Nanobody design against a Bathyarchaeota CARD domain-containing protein

A loop tryptophan, with several arginines nearby, marks the site studied on this target, a CARD domain-containing protein from unclassified Candidatus Bathyarchaeota. The sequence used may be only one domain of it. All structures and binding outcomes here came from prediction, and none was measured.

Target sequence: MARGERRRLLEGIVVLIRDTTWKCGRVERTVLEFLRNDIKGRGRARIKDMLERLEADGHKRSEFLDAIKRLEKRRIVKIMMPDSA

Starting nanobody (VHH, 121 residues): EVQLVESGGGLVQPGGSLRLSCAASGRSFSSSEMGWFRQAPGKGRELVASISSRDGIPYYPDSVEGRFTISRDNAKRMVYLQMNSLRAEDTAVYYCAAEVRLPSGKFRDYWGQGTQVTVSS

The two are predicted to dock like this:
Amino acid sequence: MARGERRRLLEGIVVLIRDTTWKCGRVERTVLEFLRNDIKGRGRARIKDMLERLEADGHKRSEFLDAIKRLEKRRIVKIMMPDSA
Amino acid sequence: EVQLVESGGGLVQPGGSLRLSCAASGRSFSSSEMGWFRQAPGKGRELVASISSRDGIPYYPDSVEGRFTISRDNAKRMVYLQMNSLRAEDTAVYYCAAEVRLPSGKFRDYWGQGTQVTVSS
């Protein structure tokens, strides 16, 4: 939601921790499908890289970041942030 | 190819408890997200609990958090819903559900027939 929080999230890694679409909207499902289709089957991606691959820029970027936070709140994904640097 | 059979519904007073059971058959149980939905008259189905196949982490909406507990037993192919501190607004038909990932990568929901829970003073 906050602008600074969204910018910081771009540096994180989103990890799929449960395989479900229940109560997920269109944007959440797009994120989950991206993670499920990971070639190595690890269900993770750098958020910045994922959004670039999904062509989510401008206003769409905020929409996708908000969706990732909703998925995290529901424990469908987790967000791993790099240590401070 | 998943069949789900609910049991344990009934009539209970406010503040009371019920335990619902769901027996699952089919090959996909251990790999499926399992859950309980409810439907009150004139409303759509509402997710009230789900439990991950991978690590057993549950999810609850705010309306039941702290009162309902979902659990699963993969060896027995059972899913349970413990409902405590029941209220009149919990009155609904409760459905066991499984979300199965098909070989195509798409998801398909399977539903039981439902069990009635009525909370009335």
């Amino acid at each position: 939601m906050a602008r600074g929080e969204r910018r910081r999230l771009l540096e994180g890694i989103v990890v799929l921790i449960r395989d479900t679409t229940w109560k997920c909207g269109r944007v959440e499902r797009t994120v989950l499908e991206f993670l499920r289709n990971d070639i190595k089957g690890r269900g993770r991606a750098r958020i910045k890289d994922m959004l670039e691959r999904l062509e989510a820029d401008g206003h769409k970027r905020s929409e996708f970041l908000d969706a990732i936070k909703r998925l995290e709140k529901r424990r469908i994904v987790k967000i791993m942030m790099p240590d401070s640097a | 190819e998943v069949q789900l059979v609910e049991s344990g519904g009934g009539l209970v007073q406010p503040g009371g408890s019920l335990r619902l059971s769901c027996a699952a058959s089919g090959r996909s149980f251990s790999s499926s997200e399992m859950g309980w939905f409810r439907q009150a008259p004139g409303k759509g189905r509402e997710l009230v609990a789900s439990i991950s196949s991978r690590d057993g982490i549950p999810y609850y909406p705010d309306s039941v958090e702290g009162r309902f507990t979902i659990s699963r037993d993969n060896a027995k192919r059972m899913v349970y819903l413990q409902m405590n501190s029941l209220r009149a607004e919990d009155t609904a038909v409760y459905y066991c559900a499984a979300e199965v990932r098909l070989p195509s990568g798409k998801f398909r929901d399977y539903w039981g027939q439902g069990t009635q829970v009525t909370v009335s003073s």

Numbering is sequential along each chain and follows no antibody scheme. The tryptophan was target Trp22, in a loop stretch running from Ile17 to Lys23. Target Arg36, Lys73 and Arg74 lay in helices, and Arg75 in a loop. In the starting model, binder residues from all three CDRs and the framework surrounded Trp22. CDR1 and CDR2 met target Arg18, CDR2 also reached Arg74 and Arg75, and CDR3 covered Asp19 to Thr21 and Arg36.

Each round altered the incumbent, the best design so far, and was compared with it. All substitutions were in the binder.

Round 1. With R108K in CDR3, predicted binding was essentially unchanged. Neither the arginine nor the lysine made lasting contact with the target, and the positive charge was preserved, so the interface had little reason to respond. The starting design remained the incumbent.

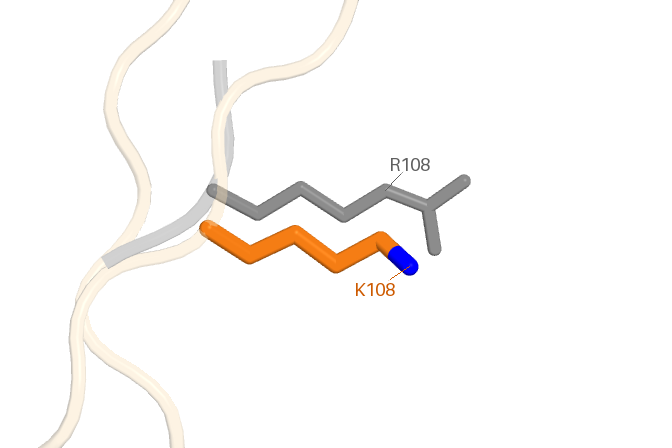
R108K, with the old side chain in gray and the new one in orange; target residues, blue in these close-ups, are too distant to be drawn here. In every panel, a dashed line is a polar contact in that particular model; the text goes by what most predictions agree on, which may be fewer bonds.

Round 2. P58G in CDR2 came out about level in the prediction. The proline had only grazed target Arg18, and the glycine had no persistent contact. Replacing a rigid residue with a flexible one carried no apparent cost in this background, but Pro58 was kept.

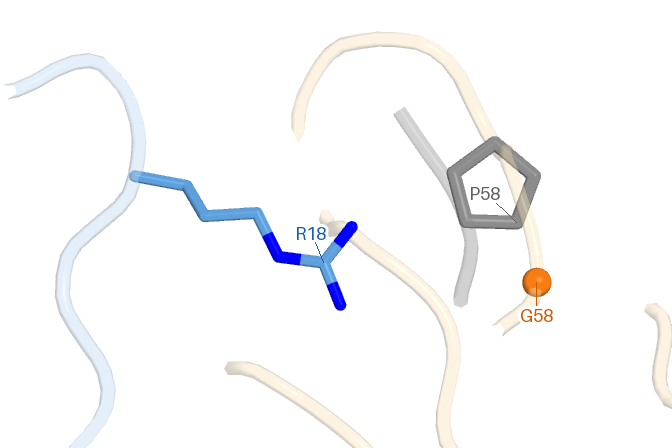
P58G beside target Arg18.

Round 3. Y59N in CDR2 was expected to reduce affinity. The tyrosine had rested against target Arg74, whereas the asparagine only brushed Arg18 and Arg74. An aromatic ring offers an arginine a broad face to lie on, which a short amide probably could not replace. Tyr59 stayed.

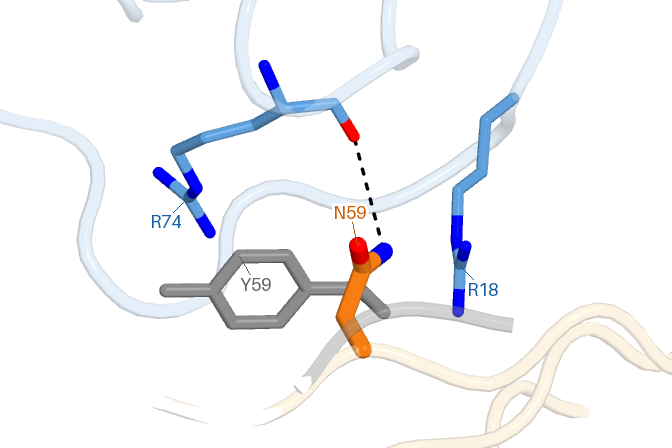
Y59N with target Arg18 and Arg74.

Round 4. D109W in CDR3 came out far behind in the prediction and was dropped. The aspartate had lain against target Trp22 and hydrogen-bonded to it, as suits a carboxylate near an indole NH. The variant could not be placed reliably on the target. Losing the acceptor and adding a large ring beside Trp22 may both have contributed.

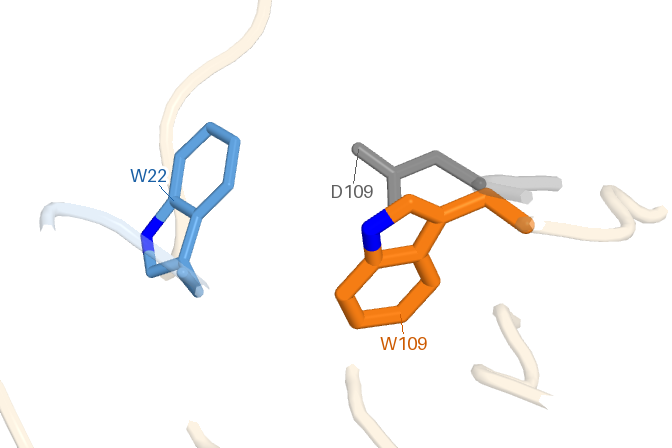
D109W next to target Trp22.

Round 5. Predicted binding was reduced by E33L in CDR1. Leucine kept the glutamate's contacts with target Thr20 and Trp22 but could not form its salt bridge to Arg18, and the binder shifted. Binder Ser52 left Arg18 to touch and hydrogen-bond with Asp19, Tyr59 moved from Arg74 to Arg18, and Ile57 lost Arg75. The salt bridge therefore seemed to help position the neighboring CDR2 as well. Glu33 was retained.

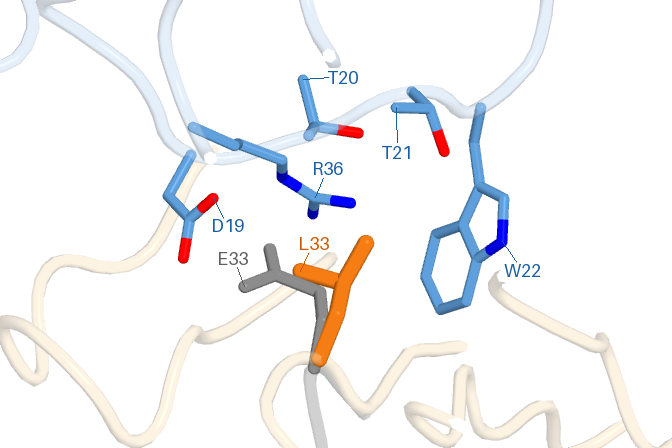
E33L with target Asp19, Thr20, Thr21, Trp22 and Arg36, the old binder laid onto the new pose.

Round 6. G56L in CDR2 was expected to enhance affinity, and the variant became the incumbent. Neither residue touched the target consistently, so the contacts did not explain the gain. Leucine allows fewer backbone conformations than glycine and might have steadied the loop, though this was only a possibility.

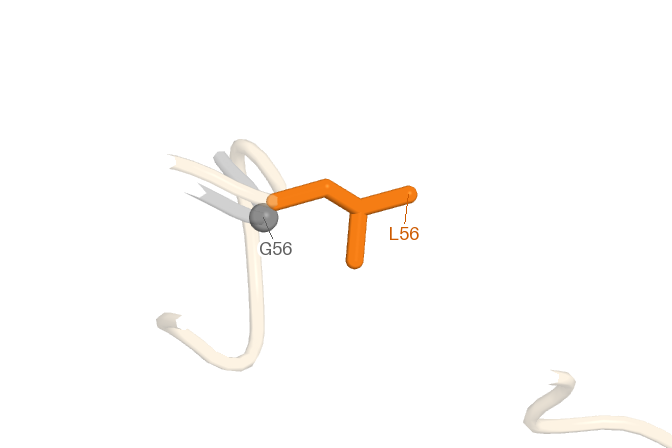
G56L, with no target residue near enough to be drawn.

Round 7. E99Y in CDR3 left predicted binding greatly reduced. The glutamate had hydrogen-bonded to target Thr20 and Thr21, including the Thr21 backbone, and had fitted against both threonines and Trp22. With tyrosine, no dependable model of the complex emerged. A rigid, bulky ring was probably unable to fit this polar spot and reproduce its hydrogen bonds. The substitution was discarded.

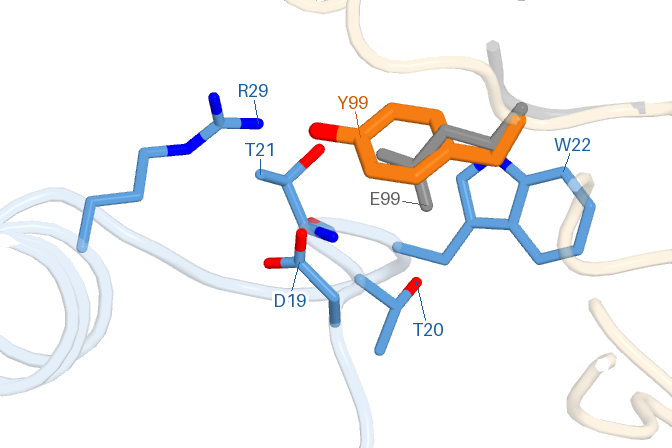
E99Y with target Asp19, Thr20, Thr21, Trp22 and Arg29, the variant laid onto the earlier design's pose.

Round 8. P58G, now made alongside Leu56, came out behind in the prediction. The proline had lightly touched target Arg18 and Arg75, and the glycine kept only the slight contact with Arg18. That small loss hardly accounted for the difference from round 2. The proline's rigidity may have mattered more in the altered loop, a reminder that a neutral result can depend on its background. Pro58 again stayed.

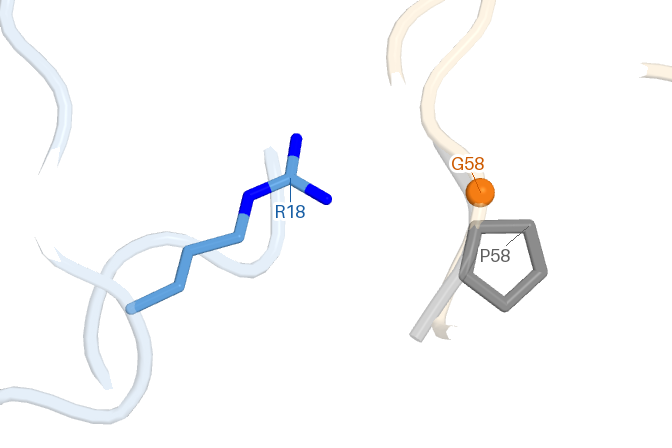
P58G in the Leu56 background, with target Arg18.

Round 9. S52R in CDR2 was expected to reduce affinity sharply. The small serine had sat against target Arg18, and the arginine variant had no trustworthy binding position. A long, positive side chain there would plausibly both crowd and repel Arg18. The incumbent stood.

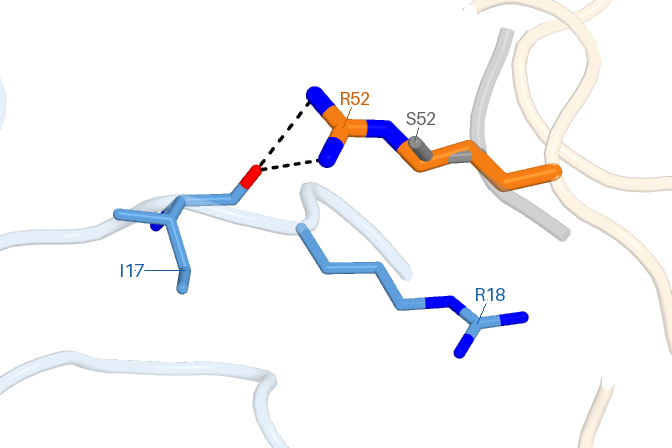
S52R near target Ile17 and Arg18.

Round 10. After M34L in CDR1, predicted binding was much the same. Methionine and leucine each made only marginal contact with target Trp22. This position usually points into a nanobody's core, where one hydrophobic residue can often stand in for another. Met34 was kept.

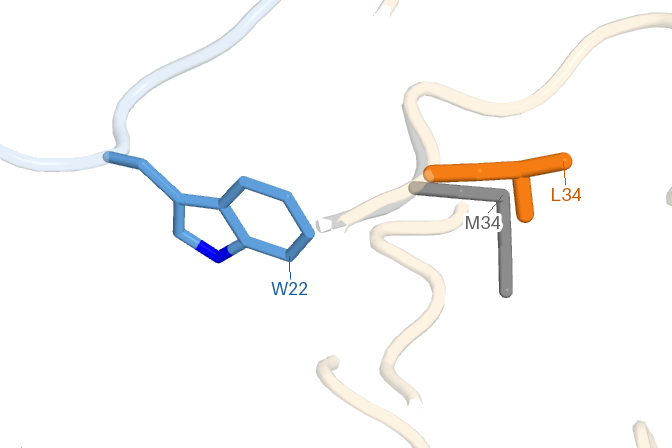
M34L with target Trp22.

Round 11. The CDR2 substitution I57E came out behind in the prediction and was not adopted. The glutamate preserved both the backbone hydrogen bond to target Arg18 and the contact with Arg75, and it added a salt bridge to Arg75. The contacts alone thus suggested a gain. The charge pair may not have repaid the cost of stripping water from a carboxylate, or the branched, nonpolar isoleucine may have fitted better.

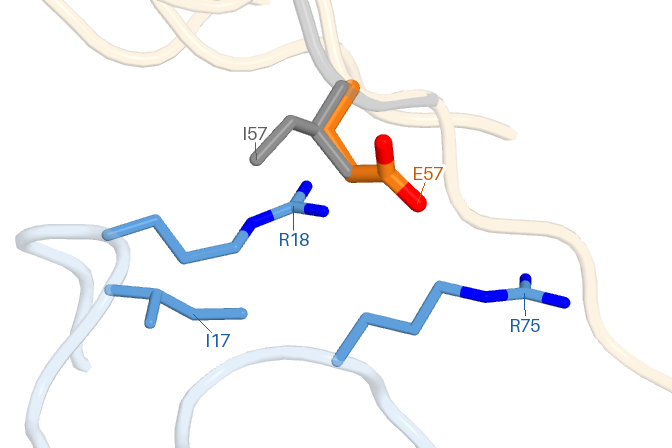
I57E with target Ile17, Arg18 and Arg75.

Round 12. S32A in CDR1 was combined with E99Q and F107Y in CDR3, and predicted binding was improved. Position 32 had no regular target contact before or after. Gln99 retained the hydrogen bonds to target Thr20, Thr21 and the Thr21 backbone, along with the contact with Trp22, although it no longer nestled against the threonines. Its amide offered nearly the shape of glutamate without a charge.

Tyr107 kept the phenylalanine's contacts with target Asp19, Thr21 and Arg36 and added hydrogen bonds to Asp19 and Arg36, in keeping with a hydroxyl that can both donate and accept. Binder Ser50 also gained a backbone hydrogen bond with Arg18. No substitution was tested alone, so the credit could not be divided. All three entered the incumbent.

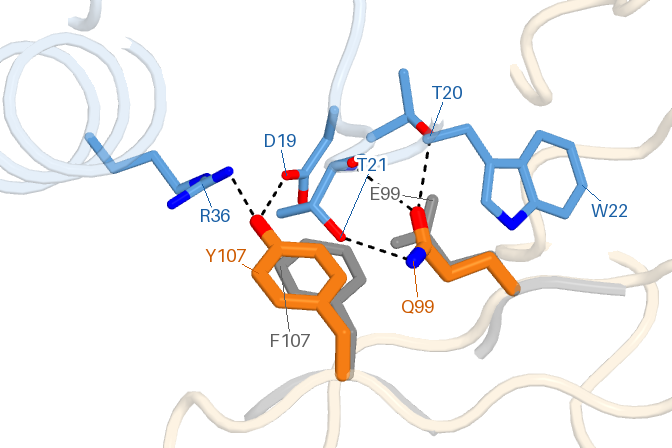
E99Q and F107Y with target Asp19, Thr20, Thr21, Trp22 and Arg36.

Round 13. Predicted binding was reduced with Y59M in CDR2. Methionine still lay against target Arg74, but binder Ile57 lost a contact with target Ile17. Together with round 3, this suggested that reaching Arg74 was not enough, and that the flat ring supported this edge of the interface better than a short or flexible side chain. Tyr59 remained.

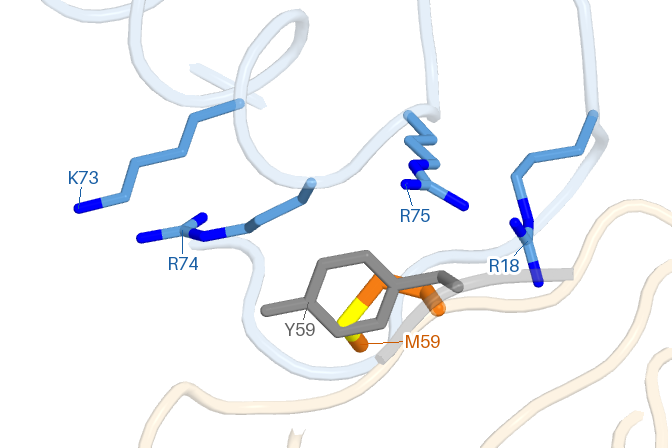
Y59M with target Arg18, Lys73, Arg74 and Arg75.

Round 14. G35D, at the end of CDR1, fell far behind in the prediction and was set aside. The glycine had just skimmed target Trp22, and the aspartate variant yielded no credible complex. Glycine's lack of a side chain probably left room for the indole, whereas aspartate would have pushed bulk and charge into that space.

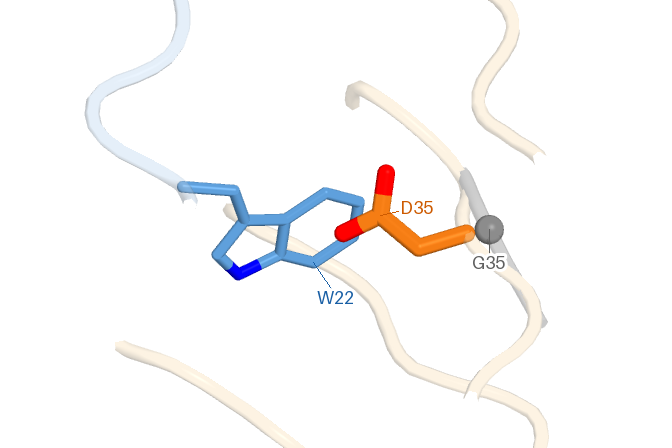
G35D beside target Trp22, the variant laid onto the earlier design's pose.

Round 15. E33R in CDR1, with A98R and R101N in CDR3, was expected to reduce affinity greatly. The binder took up a different pose. Position 33 gave up its salt bridge to target Arg18 and its contacts with Thr20 and Trp22, instead forming backbone-mediated hydrogen bonds with Arg36 and Asn37 and touching Asn37 and Ile39. Ala98 had scarcely met Trp22, while Arg98 formed a salt bridge with Asp19. Arg101 had lain against target Arg36, but Asn101 only grazed Gly41.

Reversing the charge that faced Arg18 was a plausible cause, consistent with round 5, but the three effects could not be separated. None was carried forward.

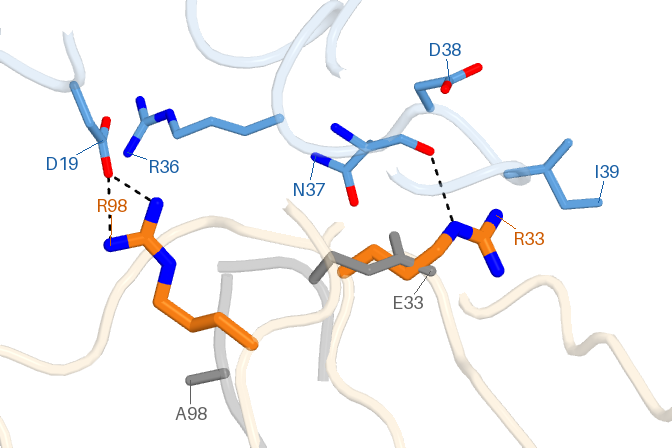
E33R and A98R with target Asp19, Arg36, Asn37, Asp38 and Ile39, the old binder laid onto the new pose.

Round 16. S50D in CDR2 came out ahead in the prediction and gave a new incumbent. The serine had hydrogen-bonded to target Arg18. The aspartate formed salt bridges with both Arg18 and Arg74 while staying against Trp22. Contacts also formed between binder Ile57 and Arg18, Tyr59 and Lys73, and Asp109 and Trp22. A short carboxylate appeared well suited to this spot, where it could engage both arginines with little added bulk.

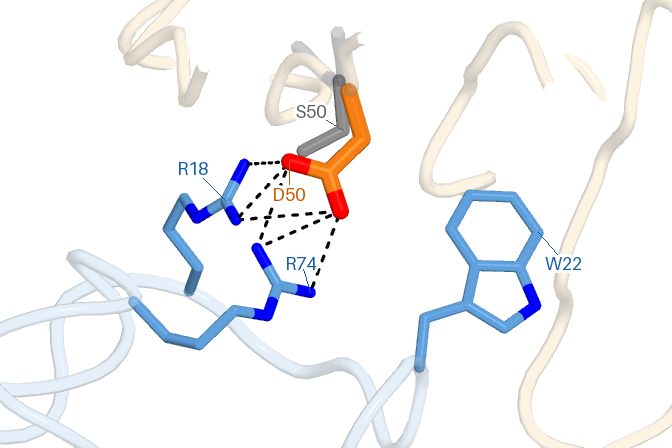
S50D with target Arg18, Trp22 and Arg74.

Round 17. With R101Y in CDR3, predicted binding was strongly reduced. The arginine had lain against target Arg36 despite their like charges. Tyrosine kept that contact, removed the apparent repulsion and added a hydrogen bond to Asn37. Across the interface, however, binder Asp50 lost its salt bridge to Arg74, Ile57 lost Arg75, and Tyr59 exchanged Lys73 for Arg18. The local gain seemed to have come at the expense of the CDR2 contacts, so Arg101 stayed.

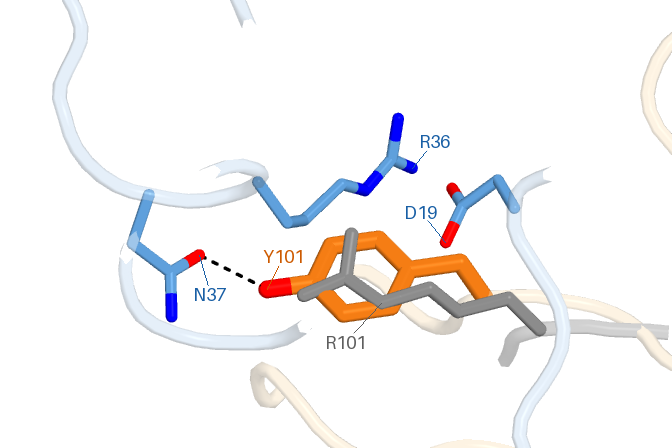
R101Y with target Asp19, Arg36 and Asn37.

Round 18. A97F in CDR3 was expected to lower affinity by a large margin and was rejected. The alanine's methyl group had sat directly against target Trp22, and the phenylalanine variant could not be modelled on the target with any certainty. The added ring probably occupied space that the indole needed.

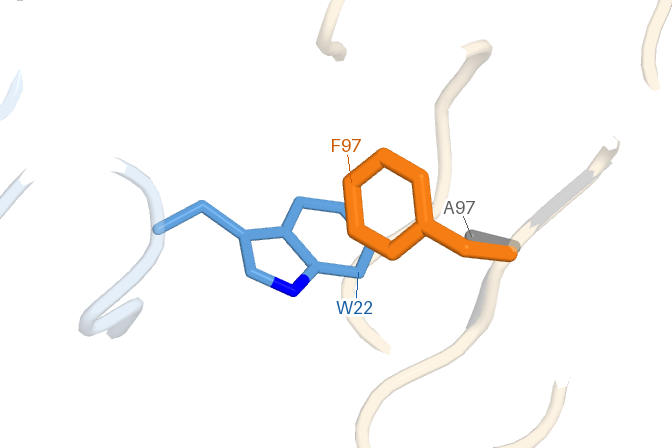
A97F beside target Trp22, the variant laid onto the earlier design's pose.

The best design overall was the incumbent from round 16, carrying S32A, S50D, G56L, E99Q and F107Y. It came out far ahead of the starting design in the prediction, with a confidently modelled interface.

Final sequence: EVQLVESGGGLVQPGGSLRLSCAASGRSFSSAEMGWFRQAPGKGRELVADISSRDLIPYYPDSVEGRFTISRDNAKRMVYLQMNSLRAEDTAVYYCAAQVRLPSGKYRDYWGQGTQVTVSS

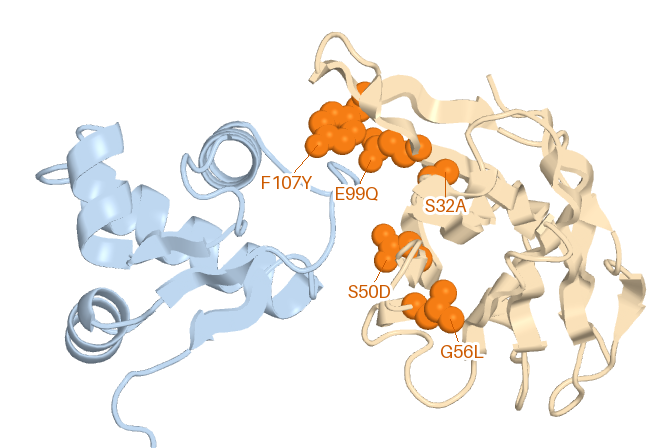
The final complex, with the target in pale blue, the binder in pale orange and the side chains that differ from the start as orange spheres.

The predictions favored, first, a close-fitting space for target Trp22. Binder Phe37 supplied an aromatic wall, Gly35 and Ala97 stayed small, and Asp109 provided a hydrogen bond, with Leu47 meeting the neighboring Lys23. Second, they favored acidic side chains at binder positions 33 and 50, both pairing with target Arg18 and Asp50 also with Arg74. A small Ser52, nonpolar Ile57, rigid Pro58 and aromatic Tyr59 completed the cover of this basic patch. Leu56 was preferred to glycine for reasons the contacts did not reveal.

In CDR3, the favored design used a slender hydrogen-bonding side chain, Gln99, at target Thr20 and Thr21, and a hydroxyl-bearing ring, Tyr107, at Asp19 and Arg36, although these were only tested together and with Ala32. Arg101 was best left in place despite its like-charged neighbor.

The predictions argued against added bulk around Trp22, positive charge facing Arg18, and loss of the acid at binder position 33 or the ring at 59. An extra salt bridge or hydrogen bond did not by itself improve predicted binding, particularly when established contacts elsewhere were lost.